The surface that this nanobody covered on its target, a bacterial lytic transglycosylase catalytic domain, was made up mostly of helices and loops, with nonpolar and charged side chains lying close together. Every structure and binding outcome described here was computed, and none was measured.

Target sequence: MDQRFSQSNRRCRRVMLASVLVTLLSGVGAGGRDEPILAWGKKVSPEFKARIVEIARDLKADPDHLMAAIAFETAETFRPDIKNAAGSGATGLIQFMPATARSLGTTTEALAAMSAVEQLTYVHKYLAPYRGKLNEVEDLYMSILWPRAVGKEPEYVLFTQGTRAYDQNKGLDSNRDGKITKREAGSKVRAKLEKGRTPAWRG

Starting nanobody: QWQLVESGGGLVQAGGSLRLSCTASGFTVSDFTVGWYRQTAGNEREWVAFIHELFPPVYADSVKGRFTISRDNAKNTVYLQMNSLKPEDTAVYYCAAEPQRLRMTSWGQGTPVTVSS

The two are predicted to dock like this:
Amino acid sequence: MDQRFSQSNRRCRRVMLASVLVTLLSGVGAGGRDEPILAWGKKVSPEFKARIVEIARDLKADPDHLMAAIAFETAETFRPDIKNAAGSGATGLIQFMPATARSLGTTTEALAAMSAVEQLTYVHKYLAPYRGKLNEVEDLYMSILWPRAVGKEPEYVLFTQGTRAYDQNKGLDSNRDGKITKREAGSKVRAKLEKGRTPAWRG
Amino acid sequence: QWQLVESGGGLVQAGGSLRLSCTASGFTVSDFTVGWYRQTAGNEREWVAFIHELFPPVYADSVKGRFTISRDNAKNTVYLQMNSLKPEDTAVYYCAAEPQRLRMTSWGQGTPVTVSS
Repeated sequence: MDQRFSQSNRRCRRVMLASVLVTLLSGVGAGGRDEPILAWGKKVSPEFKARIVEIARDLKADPDHLMAAIAFETAETFRPDIKNAAGSGATGLIQFMPATARSLGTTTEALAAMSAVEQLTYVHKYLAPYRGKLNEVEDLYMSILWPRAVGKEPEYVLFTQGTRAYDQNKGLDSNRDGKITKREAGSKVRAKLEKGRTPAWRG
Repeated sequence: QWQLVESGGGLVQAGGSLRLSCTASGFTVSDFTVGWYRQTAGNEREWVAFIHELFPPVYADSVKGRFTISRDNAKNTVYLQMNSLKPEDTAVYYCAAEPQRLRMTSWGQGTPVTVSS
């Protein structure tokens, strides 16, 4: 969805082009001219978007990539309190694991009690060591899934059949060749990026 | 197959020291958040200390200043140096490796520590 609206027409006069022509300028009017337009922007508040832009600028990353990763991790809900159904303790916008949360100076219980905007402080702390290294959405996702693969080529093998790491991530082996590559593991987050950039979700 | 093997537990007098070791096989400890929990009979496991590749080590308030966690990547081993031990430190100590994302935490078998007064 483009931020600029159709300007039909000169004549405007008046006619209130307030006439029935519904130029669906969704989400733009109240946010003003400084409100960023992001993938998945229709799912979050203007304040959340502003914080995402600030964080992405510091990380030298694309803010749409961060939105896509959060969309994937939260099943597109962007809830700060979403928990993994398998009982792992993973919580929130990037599914923080309990020991990782403690390593960041918080807990998964505290993270779940935050607003989504407040939790972005910890998303930022987690990603800060990767400043300048998150060039593709797959790299941003690898920092969450398997940091060793940040900066590697798409065919880099993360997990191979016959290991516990493969078995625990088997659903990512999309071509079923017994290897999970960076491309395969990142493909679902890239799909979220593409979906989030459509007019239905972009805002 | 991923395994974690703890060692170094035992009986020690209050004020004494022990060093626990946790050696991993089948995976590389620096790829995970690795650390220690402890458990007394009838209670939930409580965290003690964690070491992450990219963040400073963290400690439960009850052990800060007395315990030090460290990692030796060449030996694929994590250590817990426990100094100034107190009877309240008596527990079974478990090593755990937490992957990022939706994988289950891997646990060692536990190593008992008894601190006598």

Numbering is sequential along each chain and follows no antibody scheme. Each step mutated the running best, which at first was the starting design.

## Step 1: F55W+R103K+S106T

The F55W+R103K+S106T variant was predicted to bind less strongly than the running best. Binder Trp55 kept target Leu104 and Tyr126 but exchanged Ser103 and Pro129 for Thr100. Binder Lys103 reached target Asn84 and Ser88, while binder Thr106 lost the serine's hydrogen bond to target Arg164. No single mutation could be blamed, and none was kept.

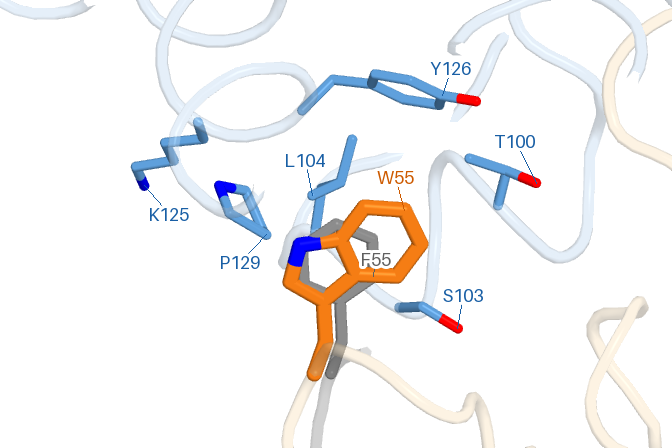
F55W, with the old side chain gray, the new one orange and target residues, including Leu104, Tyr126 and Pro129, blue. These views use one predicted model apiece and draw its polar contacts as dashes; the text counts only contacts that most of the models share.

## Step 2: T33L+E98T+R103L

Compared with the running best, the binder carrying T33L+E98T+R103L showed a large loss of predicted affinity and was dropped. It could not be placed reliably on the target. Binder Glu98 had hydrogen-bonded to the backbone of target Ala99 and Thr100, and binder Thr33 to target Thr100. A shorter threonine and a nonpolar leucine probably could not sustain that network.

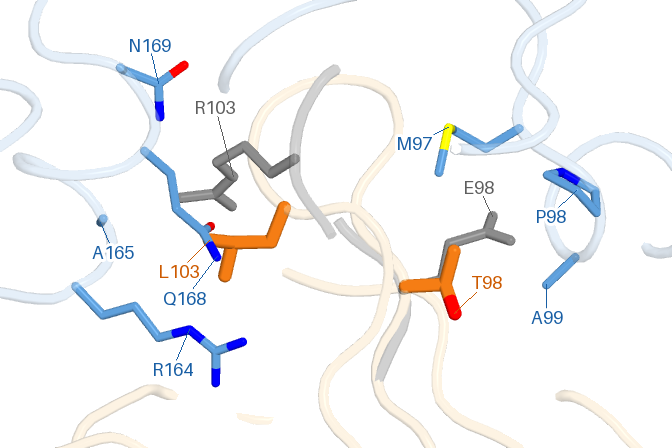
R103L and E98T laid onto the earlier pose, near target Met97, Ala99 and Gln168.

## Step 3: T28S

Modelled binding under T28S was impaired, so threonine stayed. The mutation removed a methyl group from CDR1, at the edge of the interface. Both side chains only grazed target Arg148, and the contacts did not explain the loss.

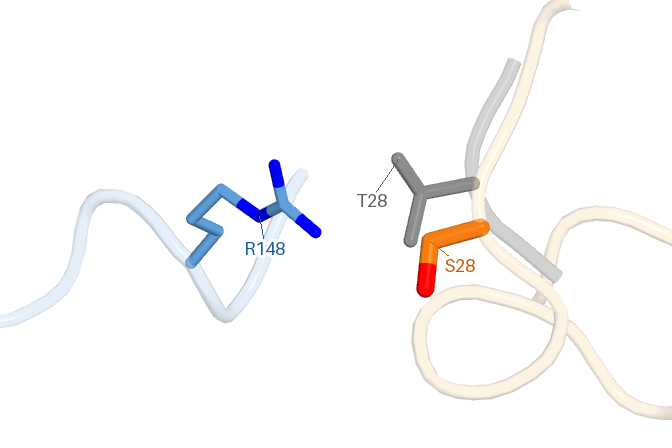
T28S beside target Arg148.

## Step 4: D31Y+Q100D

In the D31Y+Q100D variant, the binder's predicted hold was weaker. Binder Tyr31 lay against target Arg148 but, being uncharged, could not replace the aspartate's salt bridge. Binder Asp100 kept a hydrogen bond to target Thr100 and bonded to Tyr126, but left Ile144. Either loss may have mattered, and the pair was discarded.

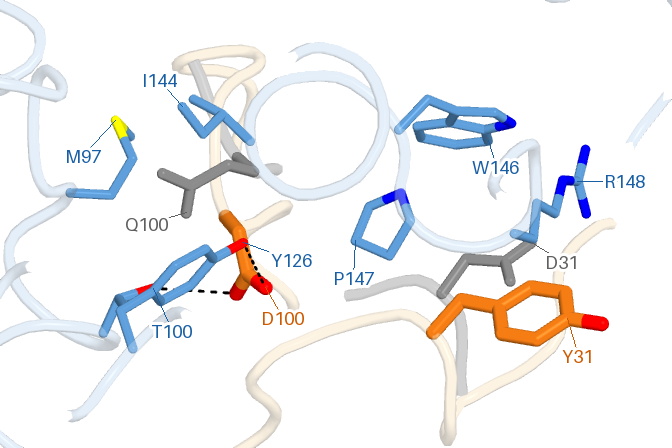
Q100D and D31Y with target Thr100, Tyr126, Ile144 and Arg148.

## Step 5: E98Y+Q100E

In the computation, the E98Y+Q100E variant seemed to bind far less strongly than the running best. No dependable pose emerged, and it was rejected. As in step 2, binder Glu98 had been replaced, which suggested that its bonds to the target helix at Ala99 and Thr100 anchored CDR3, although neither step isolated it.

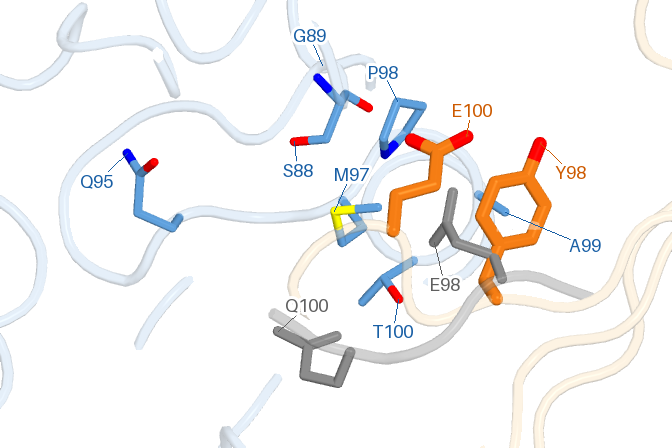
Q100E and E98Y laid onto the earlier pose, near target Gln95, Met97, Ala99 and Thr100.

## Step 6: R103M

Relative to the running best, the binder carrying R103M showed a gain in predicted affinity. Binder Arg103, in CDR3, had only brushed target Ser88, Met97 and Gln168. Methionine settled against target Trp146, Ala165 and Gln168, and the backbone of binder Met104 gained a hydrogen bond to that glutamine. A flexible nonpolar chain apparently offered more than an unpaired charge. This variant became the running best.

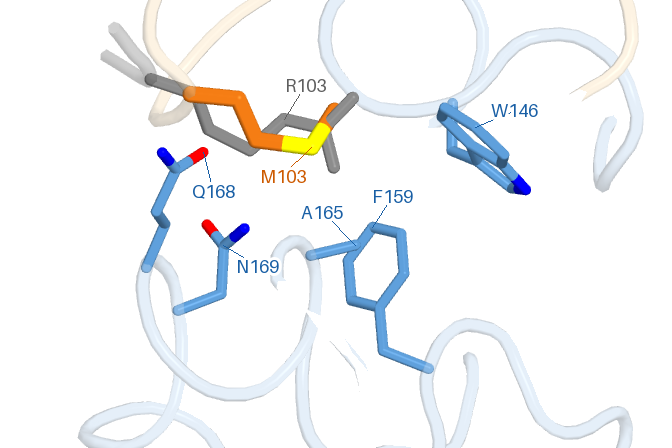
R103M among target Trp146, Phe159, Ala165 and Gln168.

## Step 7: D31E+V58E+R101Y

Predicted binding under D31E+V58E+R101Y was severely impaired, and the variant, whose placement was uncertain, was dropped. Binder Arg101 had formed a salt bridge with target Glu73, which tyrosine could not make. Binder Val58 had rested on target Arg102 and Ser103, and binder Asp31 had paired with target Arg148. Leaving target Glu73 without a partner was one possible cause.

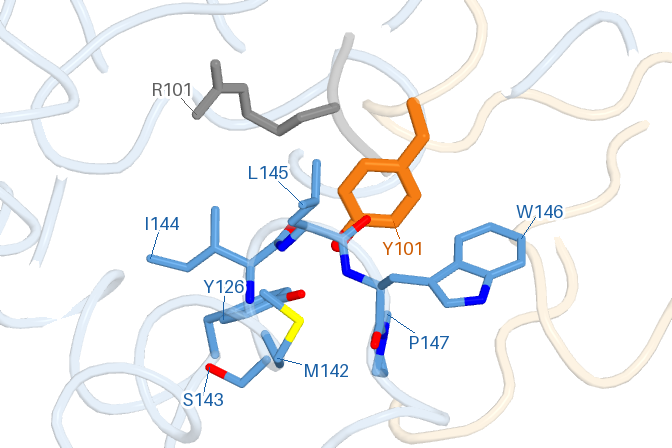
R101Y laid onto the earlier pose, near target Ile144, Leu145 and Trp146.

## Step 8: M104S

In the M104S variant, the binder's computed hold was essentially unchanged. Binder Met104 had touched target Ser88 and bonded through its backbone to target Gln168, whereas serine hydrogen-bonded to target Arg164. Binder Leu102 also gained contacts with target Phe159 and Asn169. The exchange appeared to balance out, and methionine stayed.

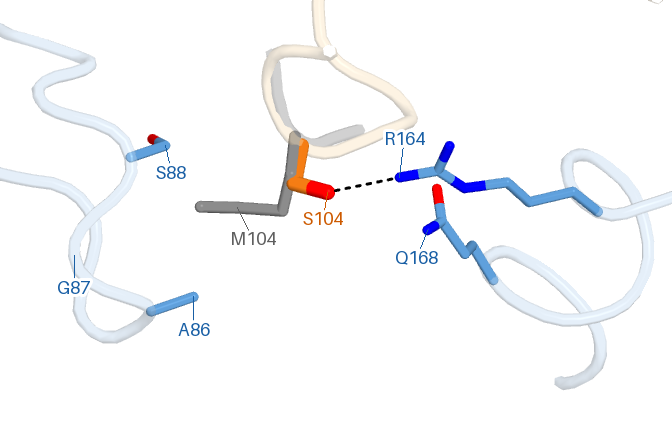
M104S with target Ser88, Arg164 and Gln168.

## Step 9: D31E+T33I+F50L

The D31E+T33I+F50L variant was expected to bind less strongly than the running best and was set aside. Binder Glu31 preserved the salt bridge to target Arg148, and binder Leu50 still met target Ala99 and Arg102. Binder Ile33 lost the hydrogen bond to target Thr100, while binder Glu98 slipped off target Met97 and Pro98. The larger isoleucine may have crowded this region.

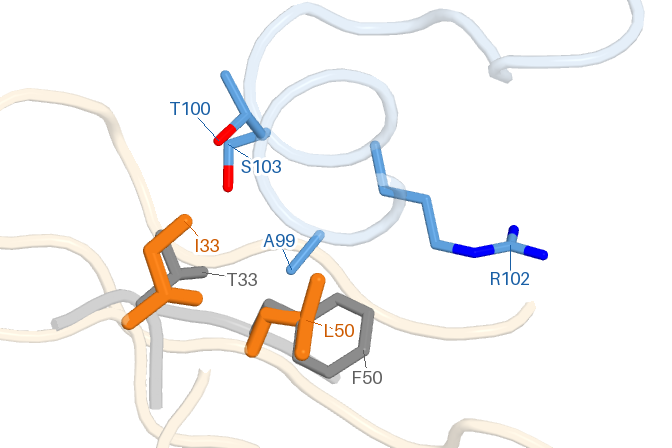
T33I and F50L against target Ala99, Thr100, Arg102 and Ser103.

## Step 10: F50L+F55K+L102Y

Against the running best, the binder carrying F50L+F55K+L102Y showed a large loss of modelled affinity. Binder Phe55, in CDR2, had covered target Ser103, Leu104, Tyr126 and Pro129, but lysine reached only Leu104, probably a poor match for this largely nonpolar patch. Binder Tyr102 kept target Leu145 but lost Asn169, while binder Leu50 retained the old partners. Nothing was carried forward.

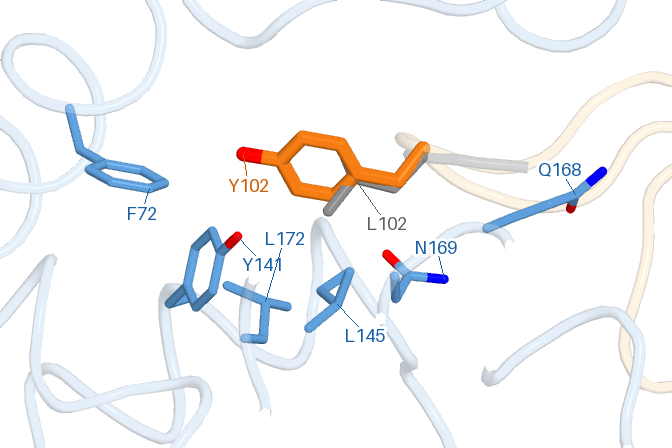
L102Y near target Tyr141, Leu145 and Asn169.

## Step 11: P99S+M103K

Computed binding under P99S+M103K was impaired, and the running best stood. Binder Ser99, like the proline, hardly met target Met97. Binder Lys103 abandoned the methionine's site at target Trp146, Ala165 and Gln168 for Met97 and the backbone of Gln95. It formed no salt bridge, so its charge may have gone uncompensated. Binder Phe32 also lost target Trp146.

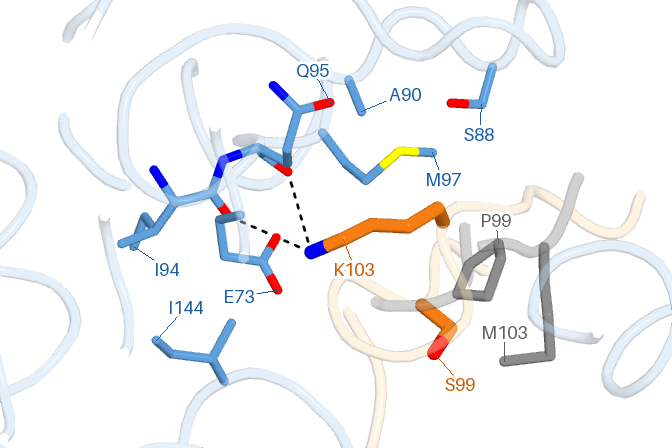
M103K and P99S near target Glu73, Gln95 and Met97.

## Step 12: T33V+R101G+M103K

In the T33V+R101G+M103K variant, the binder's predicted hold was stronger, making it the running best. Binder Lys103 took over the salt bridge to target Glu73 from binder Arg101 and lay along target Ala90 and Gln95. Binder Gly101 made a backbone-to-backbone hydrogen bond with target Ile144, and binder Gln100 gained target Phe96 and bonds to the backbone of Ile94 and Gln95. Binder Val33 kept target Ala99 without the threonine's hydrogen bond.

Lysine at binder position 103 had accompanied losses in steps 1 and 11, so its value apparently depended on context. Glycine may have given CDR3 room to rearrange.

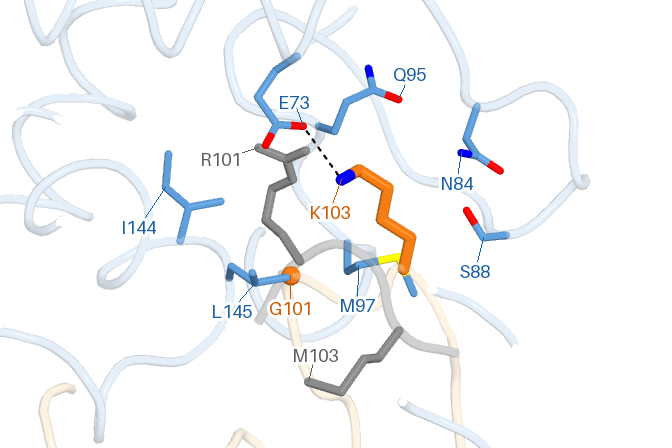
M103K and R101G, with the old binder laid onto the new pose, near target Glu73, Gln95 and Ile144.

## Step 13: E53P+P99S

In the prediction, the E53P+P99S variant seemed to bind more strongly than the running best, and it took that place. Binder position 53 had no lasting target contact before or after, and binder Ser99 only skimmed target Met97. Binder His52 gained target Ser103, while binder Gln100 lost packing against target Met97 and a bond to Thr100. These contacts left the gain unexplained, though adding and removing prolines could have altered the loops' preferred shapes.

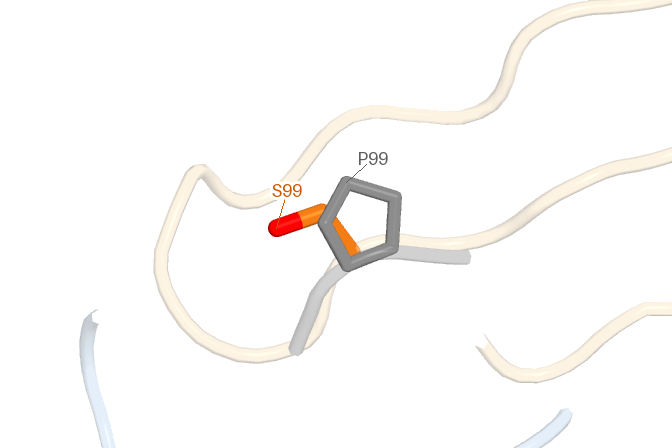
P99S, with no target residue near enough to be drawn.

## Step 14: V33T+G101R

Compared with the running best, the binder carrying V33T+G101R lost predicted affinity and was not kept. Binder Thr33 touched target Ala99, as valine had. Binder Arg101 lay on target Leu145, Trp146 and Phe159 without regaining its salt bridge, and the backbone bond to target Ile144 disappeared. Binder Gln100 lost target Phe96 and Tyr126, and binder Leu102 lost target Phe159, suggesting that arginine displaced its neighbours.

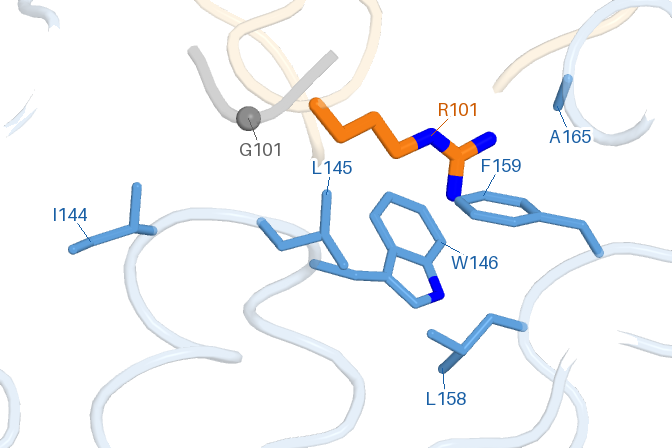
G101R with target Ile144, Leu145, Trp146 and Phe159.

## Step 15: H52N+G101V

Modelled binding under H52N+G101V was impaired, and both mutations were dropped. Binder Asn52 kept the histidine's contact with target Ser103. Binder Val101 met target Leu145, Trp146 and Phe159 but lost the backbone bond to Ile144, while binder Gln100 lost target Phe96 and bonds to Ile94 and Met97. Even a modest side chain seemed to disturb the arrangement that glycine allowed.

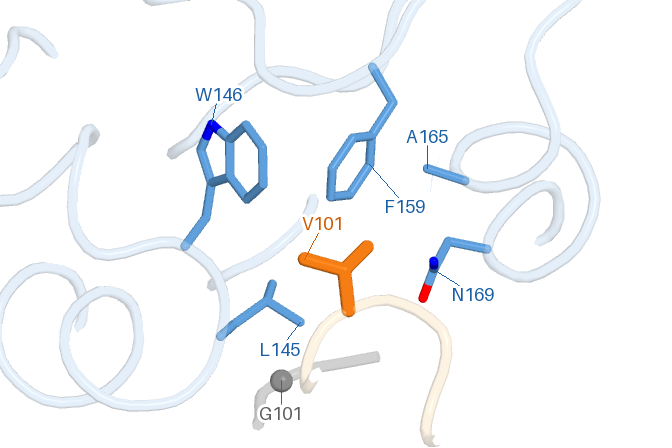
G101V, with the old binder laid onto the new pose, near target Leu145, Trp146 and Phe159.

## Step 16: L54V+M104L

In the L54V+M104L variant, the binder's predicted hold was about the same. The shorter binder Val54 kept target Pro129 but no longer reached Tyr130. Binder Leu104 sat against target Arg164 and Gln168 as methionine had, and binder Gln100 regained contacts with target Met97 and Thr100. These conservative swaps appeared tolerable but were not adopted.

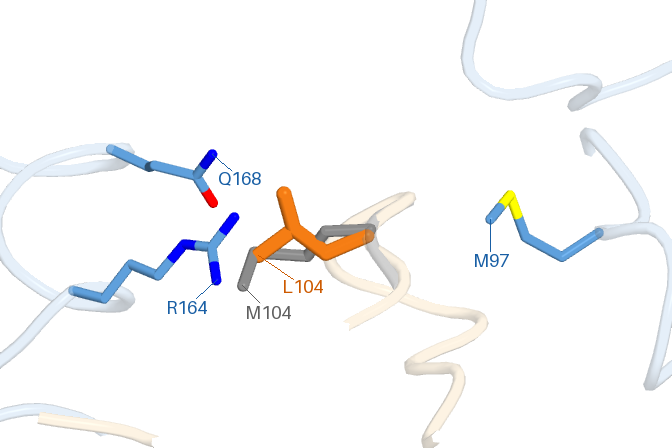
M104L with target Met97, Arg164 and Gln168.

## Step 17: V33T+G101R+L102F

The V33T+G101R+L102F variant was predicted to bind far less strongly than the running best and was discarded. Binder Arg101 again lacked the backbone bond to target Ile144. Binder Leu102 had nestled against target Trp146, Phe159 and Ala165, whereas phenylalanine shifted to Ala165, Gln168 and Asn169, and binder Met104 lost target Gln168. Only L102F distinguished this variant from that of step 14, so the larger ring probably deepened the loss, at least beside arginine.

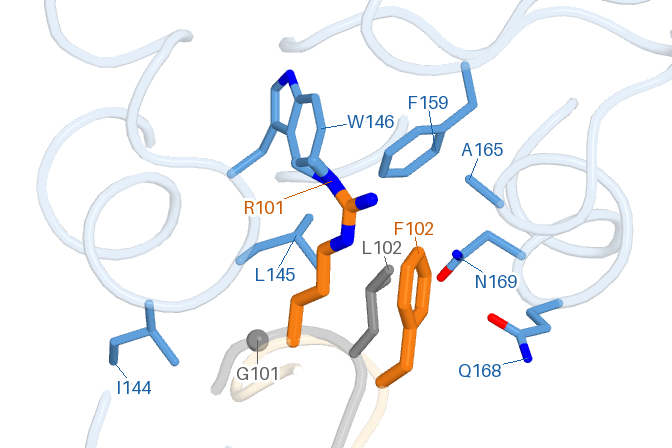
L102F and G101R among target Trp146, Phe159, Ala165 and Gln168.

## The final design

The overall best came from step 13 and carried T33V+E53P+P99S+R101G+R103K relative to the start. It was predicted to bind far more strongly than the starting nanobody, with a confidently modelled interface.

Final sequence: QWQLVESGGGLVQAGGSLRLSCTASGFTVSDFVVGWYRQTAGNEREWVAFIHPLFPPVYADSVKGRFTISRDNAKNTVYLQMNSLKPEDTAVYYCAAESQGLKMTSWGQGTPVTVSS

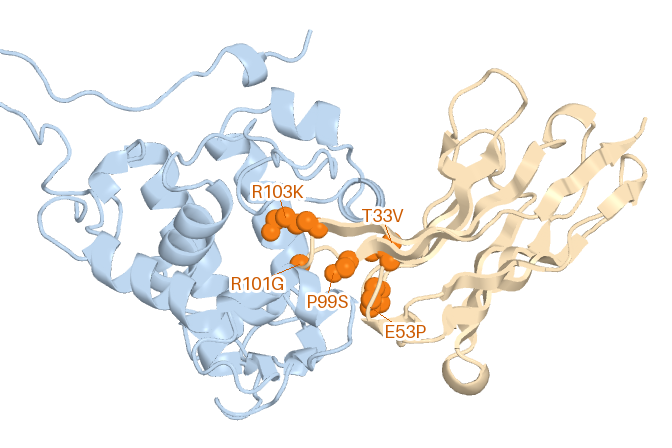
The final complex, with the target pale blue, the binder pale orange and the side chains that differ from the start as orange spheres.

## What the predictions favored

CDR3 carried much of the interface. The predictions favored binder Glu98 for hydrogen bonds to target Ala99 and Thr100, and binder Gln100 for the target backbone at Ile94, Gln95 and Met97. They also favored a positive partner for target Glu73, best supplied by binder Lys103 alongside Gly101, whose backbone bonded to target Ile144. Binder Leu102 suited the nonpolar patch at target Trp146, Phe159 and Ala165.

Around this core, the favored design placed acidic Asp31 by target Arg148, small Val33 on target Ala99, aromatic Phe50 against target Ala99 and Arg102, and its Phe55 over target Leu104, Tyr126 and Pro129. Binder positions 54 and 104 tolerated the mutations tried.

The predictions argued against replacing binder Glu98 or Thr28, putting lysine or tryptophan at 55, placing an aromatic ring at 102, or restoring a side chain at 101 once Lys103 held the salt bridge. Most of these mutations came in groups, so their individual effects remained inferences.